Substitutions in a minibinder against PGAM5

The target is the mitochondrial serine/threonine-protein phosphatase PGAM5 from Panarthropoda.

Target sequence: MPVGAGKKALLASLGLIASTGTAAALATLWKKDDVVAHCAQPLDLSSNFVQLYPGPSAGIPVDNGPGPSTCGRWDQNWDRREPASLIRPSKSKIDSSGGPVKENELAAATPKATRNLFFIRHGHYMVDAISDEGRVLTELGRAQARTTGRRLAELDLPWTKLVYSSMARARETAQIISECLPNIVMESTDLIREGAPIPPEPPTPNWRPGAQQYFEDGARIEAAFRSVVHRADPDQEKDSYELIVCHANVIRYFVCRALQLPPEAWLRMSLHHASMTWLAIRPNGRVSLRTFGDSGHIPPHQLTTS

Starting binder, 68 residues: EFDFDDEEQELLKFVLKILFSKVNRGGLKSLTKEERKAFKFLIENVDDSEARYYRDEKEDELDELIEQ

In silico complex, binder last:
């Protein structure tokens, strides 16, 4: 039967298309100066990062409680923004007076507002391009970003700003979302770029970052956490709703750090492209994870994790 | 209606990847007429999340562009 003849003609046609398309693909690959390694990292950690999460305090008395907690005690000054921490030592009169001046400084340093941080994972993107700039969103990723942008508009919250990772896929996602949220202030940062924050527990055989990458990325992502995730400044009068467009590993790590969970657990969480993660940070420093990786607004045929 | 062996299926996936690269950068209109016909065949016959998106969201547009 000549089914093979019809099939051979089809395959020849596809081969011709592959041949004419190869020049464009090779031109893209020729830009191999930009190595794509953001998802491949080693297991070795800097000891600085192993000790960034609050462990059980050996100094906390076990007075009448049921015994040591396996999750550790909540560190109330986790962001170093308790009012006493905001008073500069060079202006302190603690040694000489300790009286009403200290009380006035504490009142002025006391936060009043809740920060609502909405982390958005970028959309589906072209993983195989050599450079970051070539790893643009797919049309599926653009559809996901529009769907999330419309959802954010429907929430009708007083969005104050959108901070986005400088990586191309996050920037493009942020731009699409901003089209649904007119007049939102936009800010790019390198700090929340994707990376390898800390070796996960359990380890994964399919992703093995090198020690140097953990050493460098871990420091950057932790600095990003401290810069982004904290209670409001004392002069912030009203609750804020802030958008942060970034990446799965950054979001996973931030959630672990904000909840004071062991940061090695970060890879136990999964979230879809363009999903929403909501952290509320109260003036007293208490943190609430309101939702993680919410993708209920995304139609099933648009759902991807990568 | 065709059975494809492993090597042939790799060709299908490779061609589809090239066409996705074109479409993702320049839209369906960036494909030639012959490429659009191949693209329609491939999105119907390759199991892939991007292919599913085009089947569900873009098939009417693709059909219009093929008929022009």
């Amino acid at each position: 039967m000549p089914v093979g003849a019809g099939k051979k003609a089809l395959l020849a046609s596809l081969g011709l298309i592959a041949s004419t398309g190869t020049a464009a693909a090779l031109a893209t690959l020729w830009k191999k100066d930009d190595v794509v390694a953001h998802c491949a990292q080693p297991l070795d950690l800097s000891s600085n990062f192993v000790q960034l999460y609050p462990g059980p305090s050996a100094g906390i008395p076990v007075d009448n409680g049921p015994g040591p907690s396996t999750c550790g005690r909540w560190d109330q000054n986790w962001d170093r923004r308790e009012p006493a921490s905001l008073i500069r030592p060079s202006k302190s009169k603690i040694d000489s007076s300790g009286g009403p001046v200290k009380e006035n400084e504490l009142a002025a340093a006391t936060p009043k507002a809740t920060r609502n941080l909405f982390f958005i994972r970028h959309g589906h993107y072209m993983v195989d391009a050599i450079s970051d700039e070539g790893r643009v969103l797919t049309e599926l990723g653009r559809a996901q970003a529009r769907t999330t942008g419309r959802r954010l508009a429907e929430l009708d919250l007083p969005w104050t700003k959108l901070v986005y990772s400088s990586m191309a896929r996050a920037r493009e996602t942020a731009q699409i979302i901003s089209e649904c949220l007119p007049n939102i202030v936009m800010e790019s940062t390198d700090l929340i770029r994707e990376g390898a924050p800390i070796p996960p527990e359990p380890p994964t055989p399919n992703w093995r970052p090198g020690a140097q990458q953990y050493f460098e990325d871990g420091a950057r992502i932790e600095a990003a956490f401290r810069s982004v995730v904290h209670r409001a400044d004392p002069d912030q009068e009203k609750d804020s709703y802030e958008l942060i467009v970034c990446h799965a590993n950054v979001i996973r790590y931030f959630v672990c750090r904000a909840l004071q969970l062991p940061p090695e657990a970060w890879l136990r969480m999964s979230l879809h492209h363009a999903s929403m993660t909501w952290l509320a940070i109260r003036p007293n420093g208490r943190v609430s994870l309101r939702t993680f990786g919410d993708s209920g607004h995304i139609p099933p045929h648009q759902l991807t994790t990568s | 209606e065709f059975d494809f062996d492993d090597e042939e299926q790799e060709l299908l996936k490779f061609v589809l990847k090239i066409l996705f690269s074109k479409v993702n950068r320049g839209g369906l209109k960036s494909l030639t007429k012959e490429e659009r016909k191949a693209f329609k065949f491939l999105i119907e016959n390759v199991d892939d999340s991007e292919a599913r998106y085009y089947r569900d969201e873009k098939e009417d547009e693709l059909d219009e562009l093929i008929e022009q």

Nothing here is measured at the bench: all structures and effects on binding are computed predictions.

1. Mutant D56E gives a gain in predicted affinity. Asp56, in the binder's third helix, rests against target His301, and Glu56 keeps that partner. The charge is unchanged, so the extra methylene may simply let the side chain settle better against the imidazole ring. This mutant becomes the current lead.

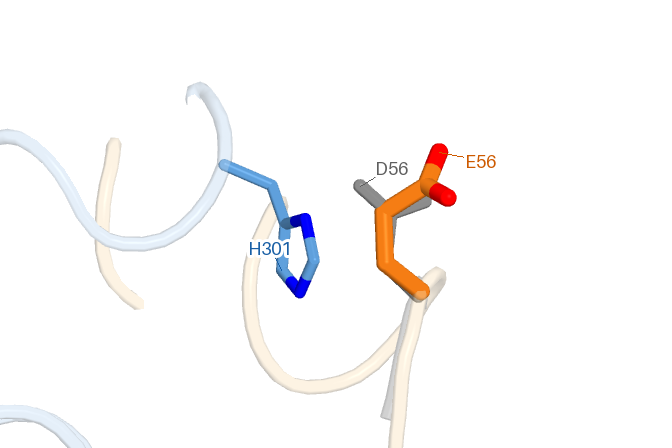
D56E beside target His301, with the old side chain in gray, the new one in orange and the target residue in blue. Throughout, dashed lines are the polar contacts of just the one model drawn; the description keeps to bonds found in a majority of the models.

2. Here's the takeaway for E8Y, L11F, E56D and E57R: predicted binding deteriorates sharply. In the current lead, binder Glu8 forms a salt bridge with target Lys7, and binder Leu11 lies against target Leu14. Binder Glu56 and Glu57 both meet target His301, with Glu57 hydrogen bonding to it and to Gln302. The mutant cannot be placed reliably on the target. Removing one interacting acid and reversing the charge of another are plausible causes, though neither is isolated. The lead stands.

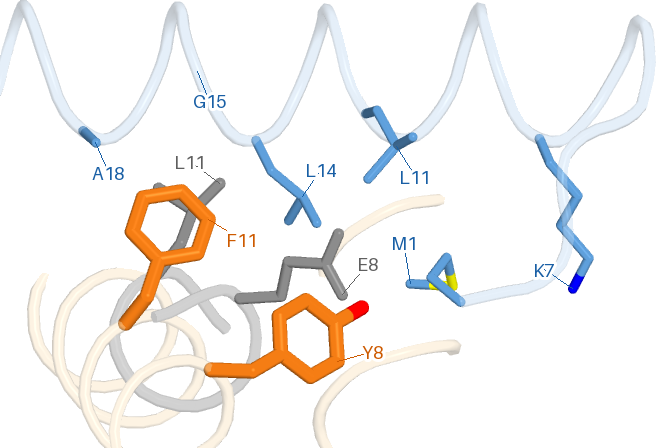
L11F and E8Y, shown with target residues including Lys7, Leu11 and Leu14.

3. When F2W, L11Q, F20L and S49P are introduced into the current lead, predicted binding improves. In the binder's opening loop, Trp2 covers target Gly6, Lys7 and Leu10 as Phe2 did, but with a larger ring. In the third helix, Pro49 sits against target Thr304, which Ser49 only grazed. Binder Gln11 gives up target Leu14 and just brushes target Leu11, while position 20 has no lasting contact before or after. Elsewhere, binder Glu8 adds packing against target Lys7, and binder Phe4 and Val15 lose target Leu11 and Ile17, respectively. The indole or the proline could account for the gain, but their effects cannot be separated. All four substitutions carry forward.

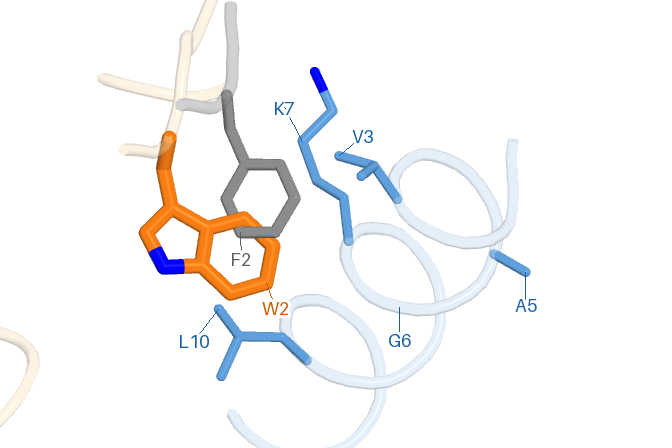
F2W, shown with target residues including Gly6, Lys7 and Leu10.

4. Mutant F14A comes out near parity in predicted affinity. Phe14, in the binder's first helix, touches target Ala18 and Leu26, whereas Ala14 holds on to neither. This hydrophobic contact apparently adds little on balance. The current lead keeps Phe14.

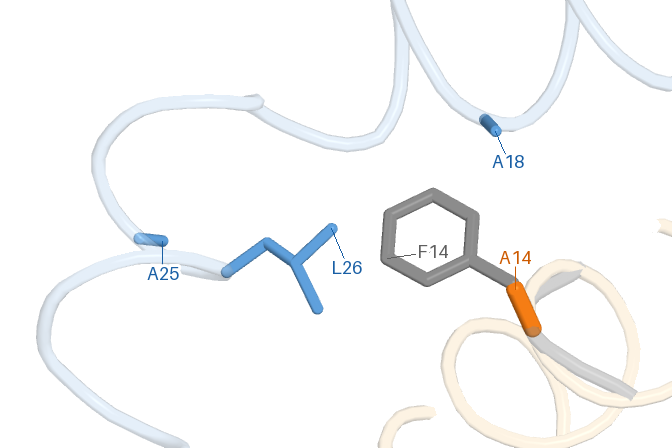
F14A, shown with target Ala18, Ala25 and Leu26.

5. The takeaway for V23F is that modelled binding deteriorates badly. Val23, in the binder's first helix, makes only glancing contact with target Glu139, and the mutant has no dependable bound arrangement. So small a contact does not explain the loss. The bulky ring may disturb the binder's own packing or the seating of its neighbour Asn24. Val23 stays.

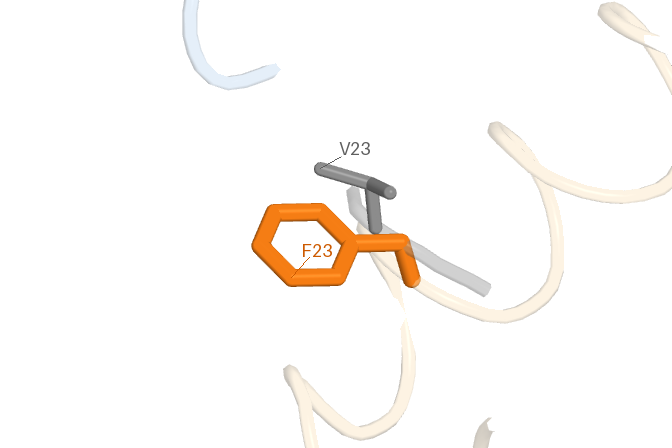
V23F, with no target residue near enough to be drawn.

6. When K17H and E50H enter the current lead, predicted binding declines steeply. Lys17 in the binder's first helix forms a salt bridge with target Asp128, and Glu50 in its third lies against target His124 and Thr138. The mutant's placement is uncertain. Histidine is shorter than lysine and mostly neutral, so it probably cannot sustain the salt bridge, but either substitution could be responsible. Neither is kept.

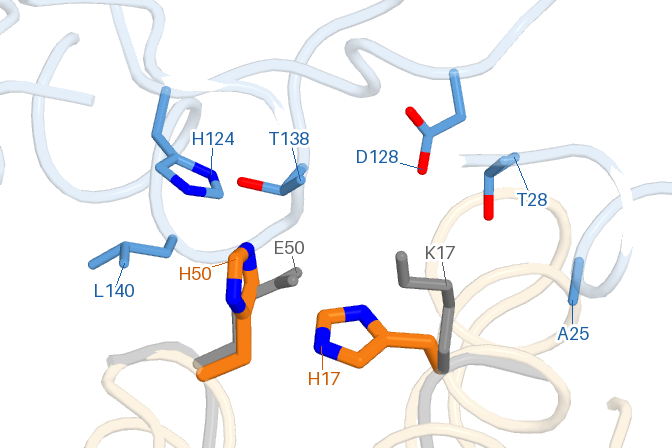
E50H and K17H laid onto the earlier design's pose, with target residues including His124, Asp128 and Thr138.

7. Mutant K13H, R25N, P49H, R52G shows a large loss in predicted affinity. Binder Arg25 leans on target Met126 and hydrogen bonds to the backbone of Gly134, while the shorter Asn25 only skims target Val136. Binder Arg52 hydrogen bonds to the backbone of target His301 and Leu303, and Gly52 loses both. Binder His49 still meets target Thr304, and position 13 remains unengaged. The salt bridge from binder Lys17 to target Asp128 also disappears. Losing the arginines' long reach to the target backbone is a likely cause, and glycine may also loosen the helix. The current lead is unchanged.

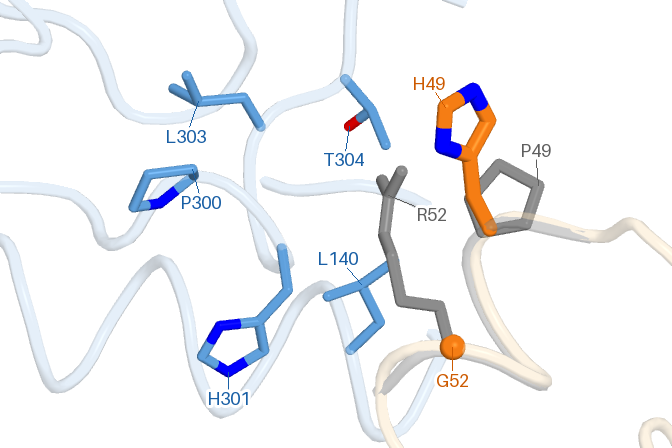
P49H and R52G, shown with target residues including His301, Leu303 and Thr304.

8. For K13V, R25N, E35D and A38N, the takeaway is much weaker predicted binding. Binder Asn25 again lacks the arginine's contacts, and Val13 has no persistent partner. In the second helix, Asp35 grazes target Ile17 as Glu35 did, while Asn38 presses more closely than Ala38 on target Leu14 and Ile17. Binder Gln11 gains a hydrogen bond to the backbone of target Leu11, and binder Val15 regains target Ile17, but binder Glu8 loses its packing against target Lys7. R25N is a suspect shared with the previous mutant, though a polar amide at position 38 may also suit its hydrophobic surroundings poorly. None of these is retained.

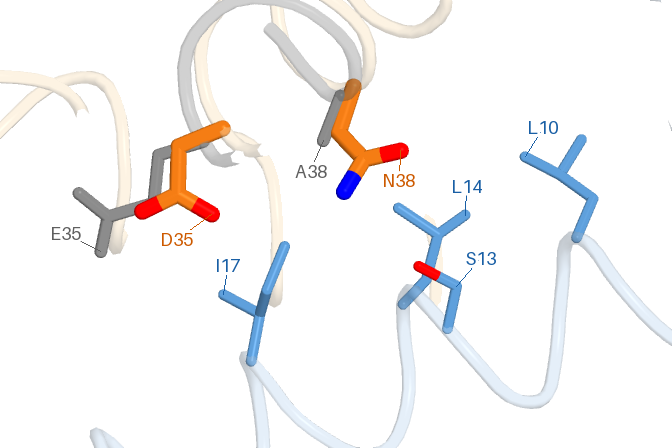
A38N and E35D, shown with target Leu10, Ser13, Leu14 and Ile17.

9. When Y54F and E59M are introduced into the current lead, modelled binding improves. Both sit in the binder's third helix. Phe54 rests on target Glu139 just as Tyr54 did, so the hydroxyl appears dispensable. Position 59 has no stable target contact with either side chain. The contacts do not explain the gain, and the pair carries forward together.

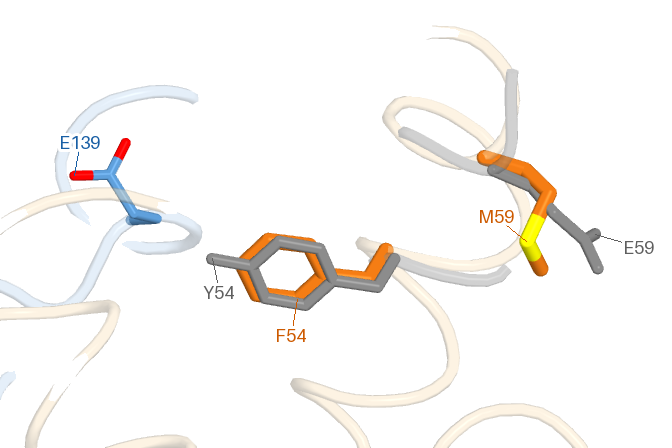
Y54F and E59M, shown with target Glu139.

10. Mutant E10D, L19K, R52H, E57I brings a large loss in predicted affinity. In the current lead, binder Arg52 and Glu57 lie against target His301, and Glu57 hydrogen bonds to it and to Gln302. Binder Glu10 and Leu19 do not engage the target steadily. No trustworthy bound structure emerges for the mutant. An isoleucine side chain cannot make those hydrogen bonds, and a charge at position 19 might unsettle the binder's fold. The lead stands.

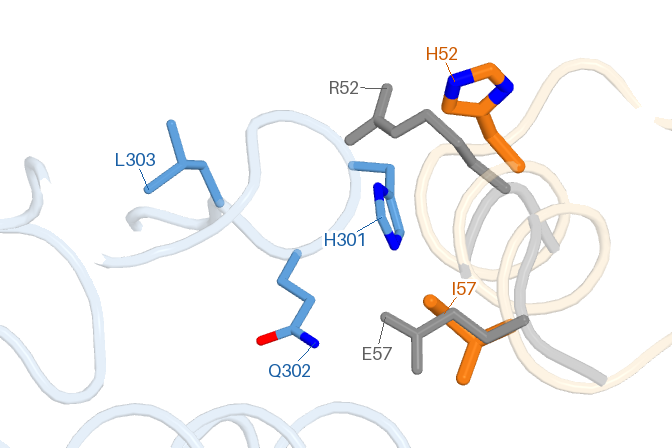
E57I and R52H laid onto the earlier design's pose, with target His301, Gln302 and Leu303.

11. Here's the takeaway for Q11N, L19M, F41W and Y53H: expected binding deteriorates greatly. Phe41, in the binder's second helix, fits against target Leu10 and Leu14, and binder Tyr53 spans target Glu139, Leu140 and Ala143. Binder positions 11 and 19 have little or no target contact. The mutant's position on the target is unresolved, so crowding by Trp41 and poorer coverage by the smaller His53 remain only possibilities. All four are dropped.

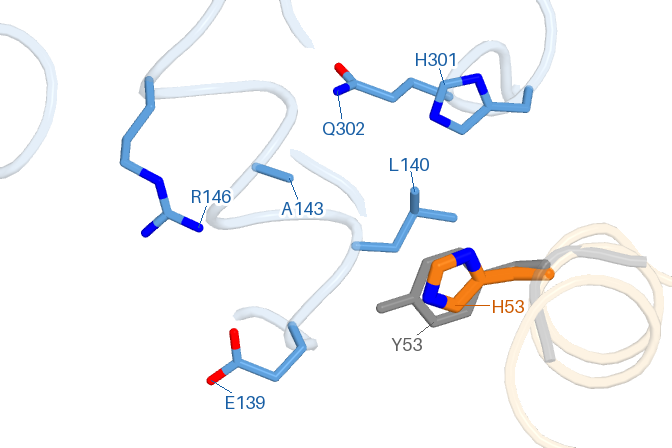
Y53H, shown with target residues including Glu139, Leu140 and Ala143.

12. When E10A goes into the current lead, predicted binding holds about steady. Neither Glu10 nor Ala10, in the binder's first helix, keeps a contact with the target. Both residues suit a helix, which may be why the exchange matters so little. Glu10 is retained.

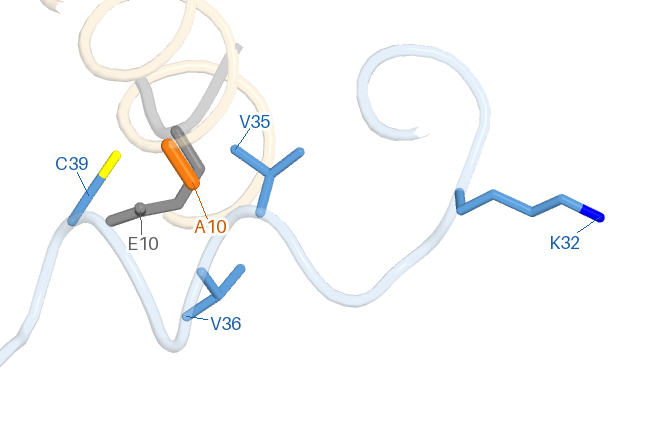
E10A, shown with target Lys32, Val35, Val36 and Cys39.

13. Mutant E7Y, F54L yields a large loss in predicted affinity. Binder Glu7 has no regular partner, whereas Tyr7 hydrogen bonds to the backbone of target Trp30 and lies against Lys32. However, binder Leu54 loses the ring's contact with target Glu139, and binder Glu57 loses its hydrogen bond to target Gln302. The losses along the third helix may outweigh the new contacts on the first, although neither substitution is tested alone. The current lead remains.

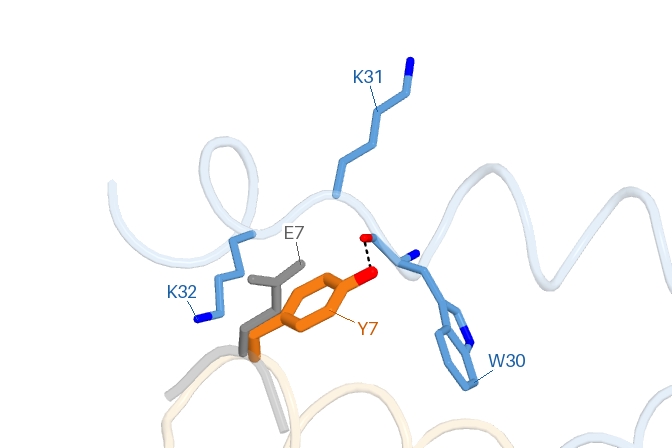
E7Y, shown with target Trp30, Lys31 and Lys32.

14. The takeaway for I18L, N24A, E35I and L42A is that computed binding deteriorates severely. Binder Asn24 nestles against target Met126 and Thr138, hydrogen bonds to the backbone of target Glu139, and bonds through its own backbone to target Arg142. Binder Ile18 meets target Ala18, while binder Glu35 and Leu42 only brush target Ile17 and Leu14, respectively. The mutant finds no reliable placement. Removing the well-connected amide is a plausible cause, but the other substitutions could alter the binder's internal packing. None carries forward.

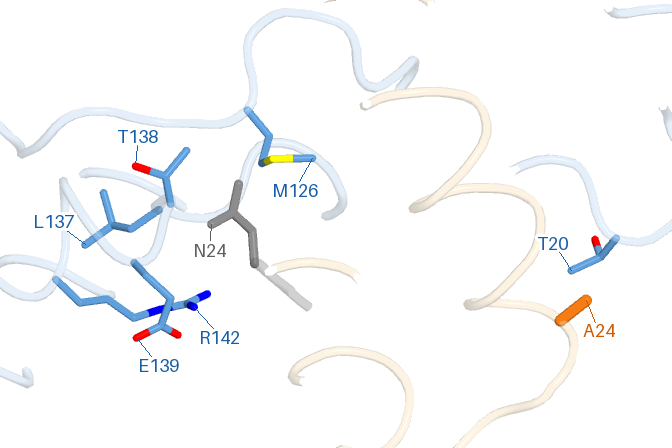
N24A laid onto the earlier design's pose, with target residues including Met126, Thr138, Glu139 and Arg142.

15. When E57K is introduced into the current lead, predicted binding declines sharply. Binder Glu57 lies against target His301 and hydrogen bonds to both it and Gln302, whereas Lys57 hardly reaches Gln302. This single substitution isolates the position and suggests that the site needs a hydrogen-bond acceptor such as a carboxylate. That reading also fits the mutants containing Arg57 and Ile57. Glu57 stays.

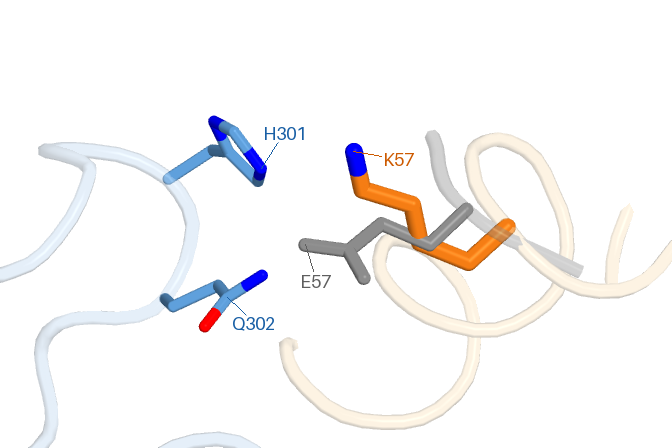
E57K, shown with target His301 and Gln302.

The best design overall is mutant 9, which carries F2W, L11Q, F20L, S49P, Y54F, D56E and E59M. It is predicted to bind far better than the starting binder, and its interface is modelled with confidence.

Final sequence: EWDFDDEEQEQLKFVLKILLSKVNRGGLKSLTKEERKAFKFLIENVDDPEARYFREEKMDELDELIEQ

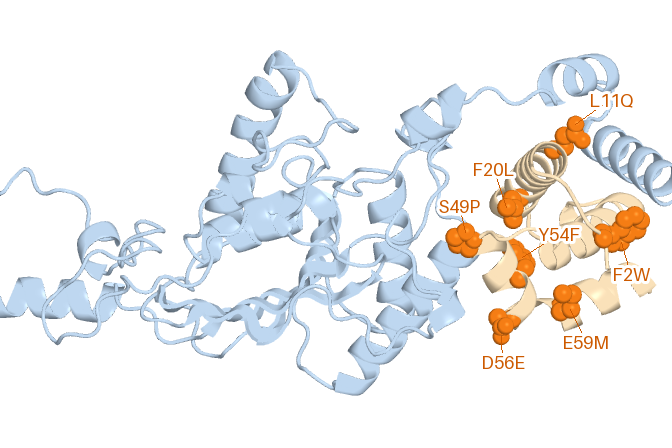
The whole final complex, with the target in pale blue, the binder in pale orange and the side chains that differ from the start as orange spheres.

The predictions favor glutamates at binder positions 56 and 57, facing target His301 and, for Glu57, Gln302. Single substitutions support both. On the weaker evidence of combined substitutions, they favor aromatic rings at binder positions 53 and 54 near target Glu139, and arginine at 52 beside target His301. They likewise favor keeping a polar set on the binder: Lys17 for target Asp128, Asn24 and Arg25 for the target backbone at Glu139 and Gly134, and Glu50 for target His124 and Thr138.

Along the target's N-terminal helix, the favored design pairs binder Glu8 with target Lys7 and covers the Leu10 and Leu14 face with binder Trp2, Val15 and Phe41. Binder positions 10 and 14 each tolerate alanine. The predictions argue against a positive charge at 57, a bulky ring at 23 and, less certainly, shortening the side chains that hydrogen bond to the target's backbone.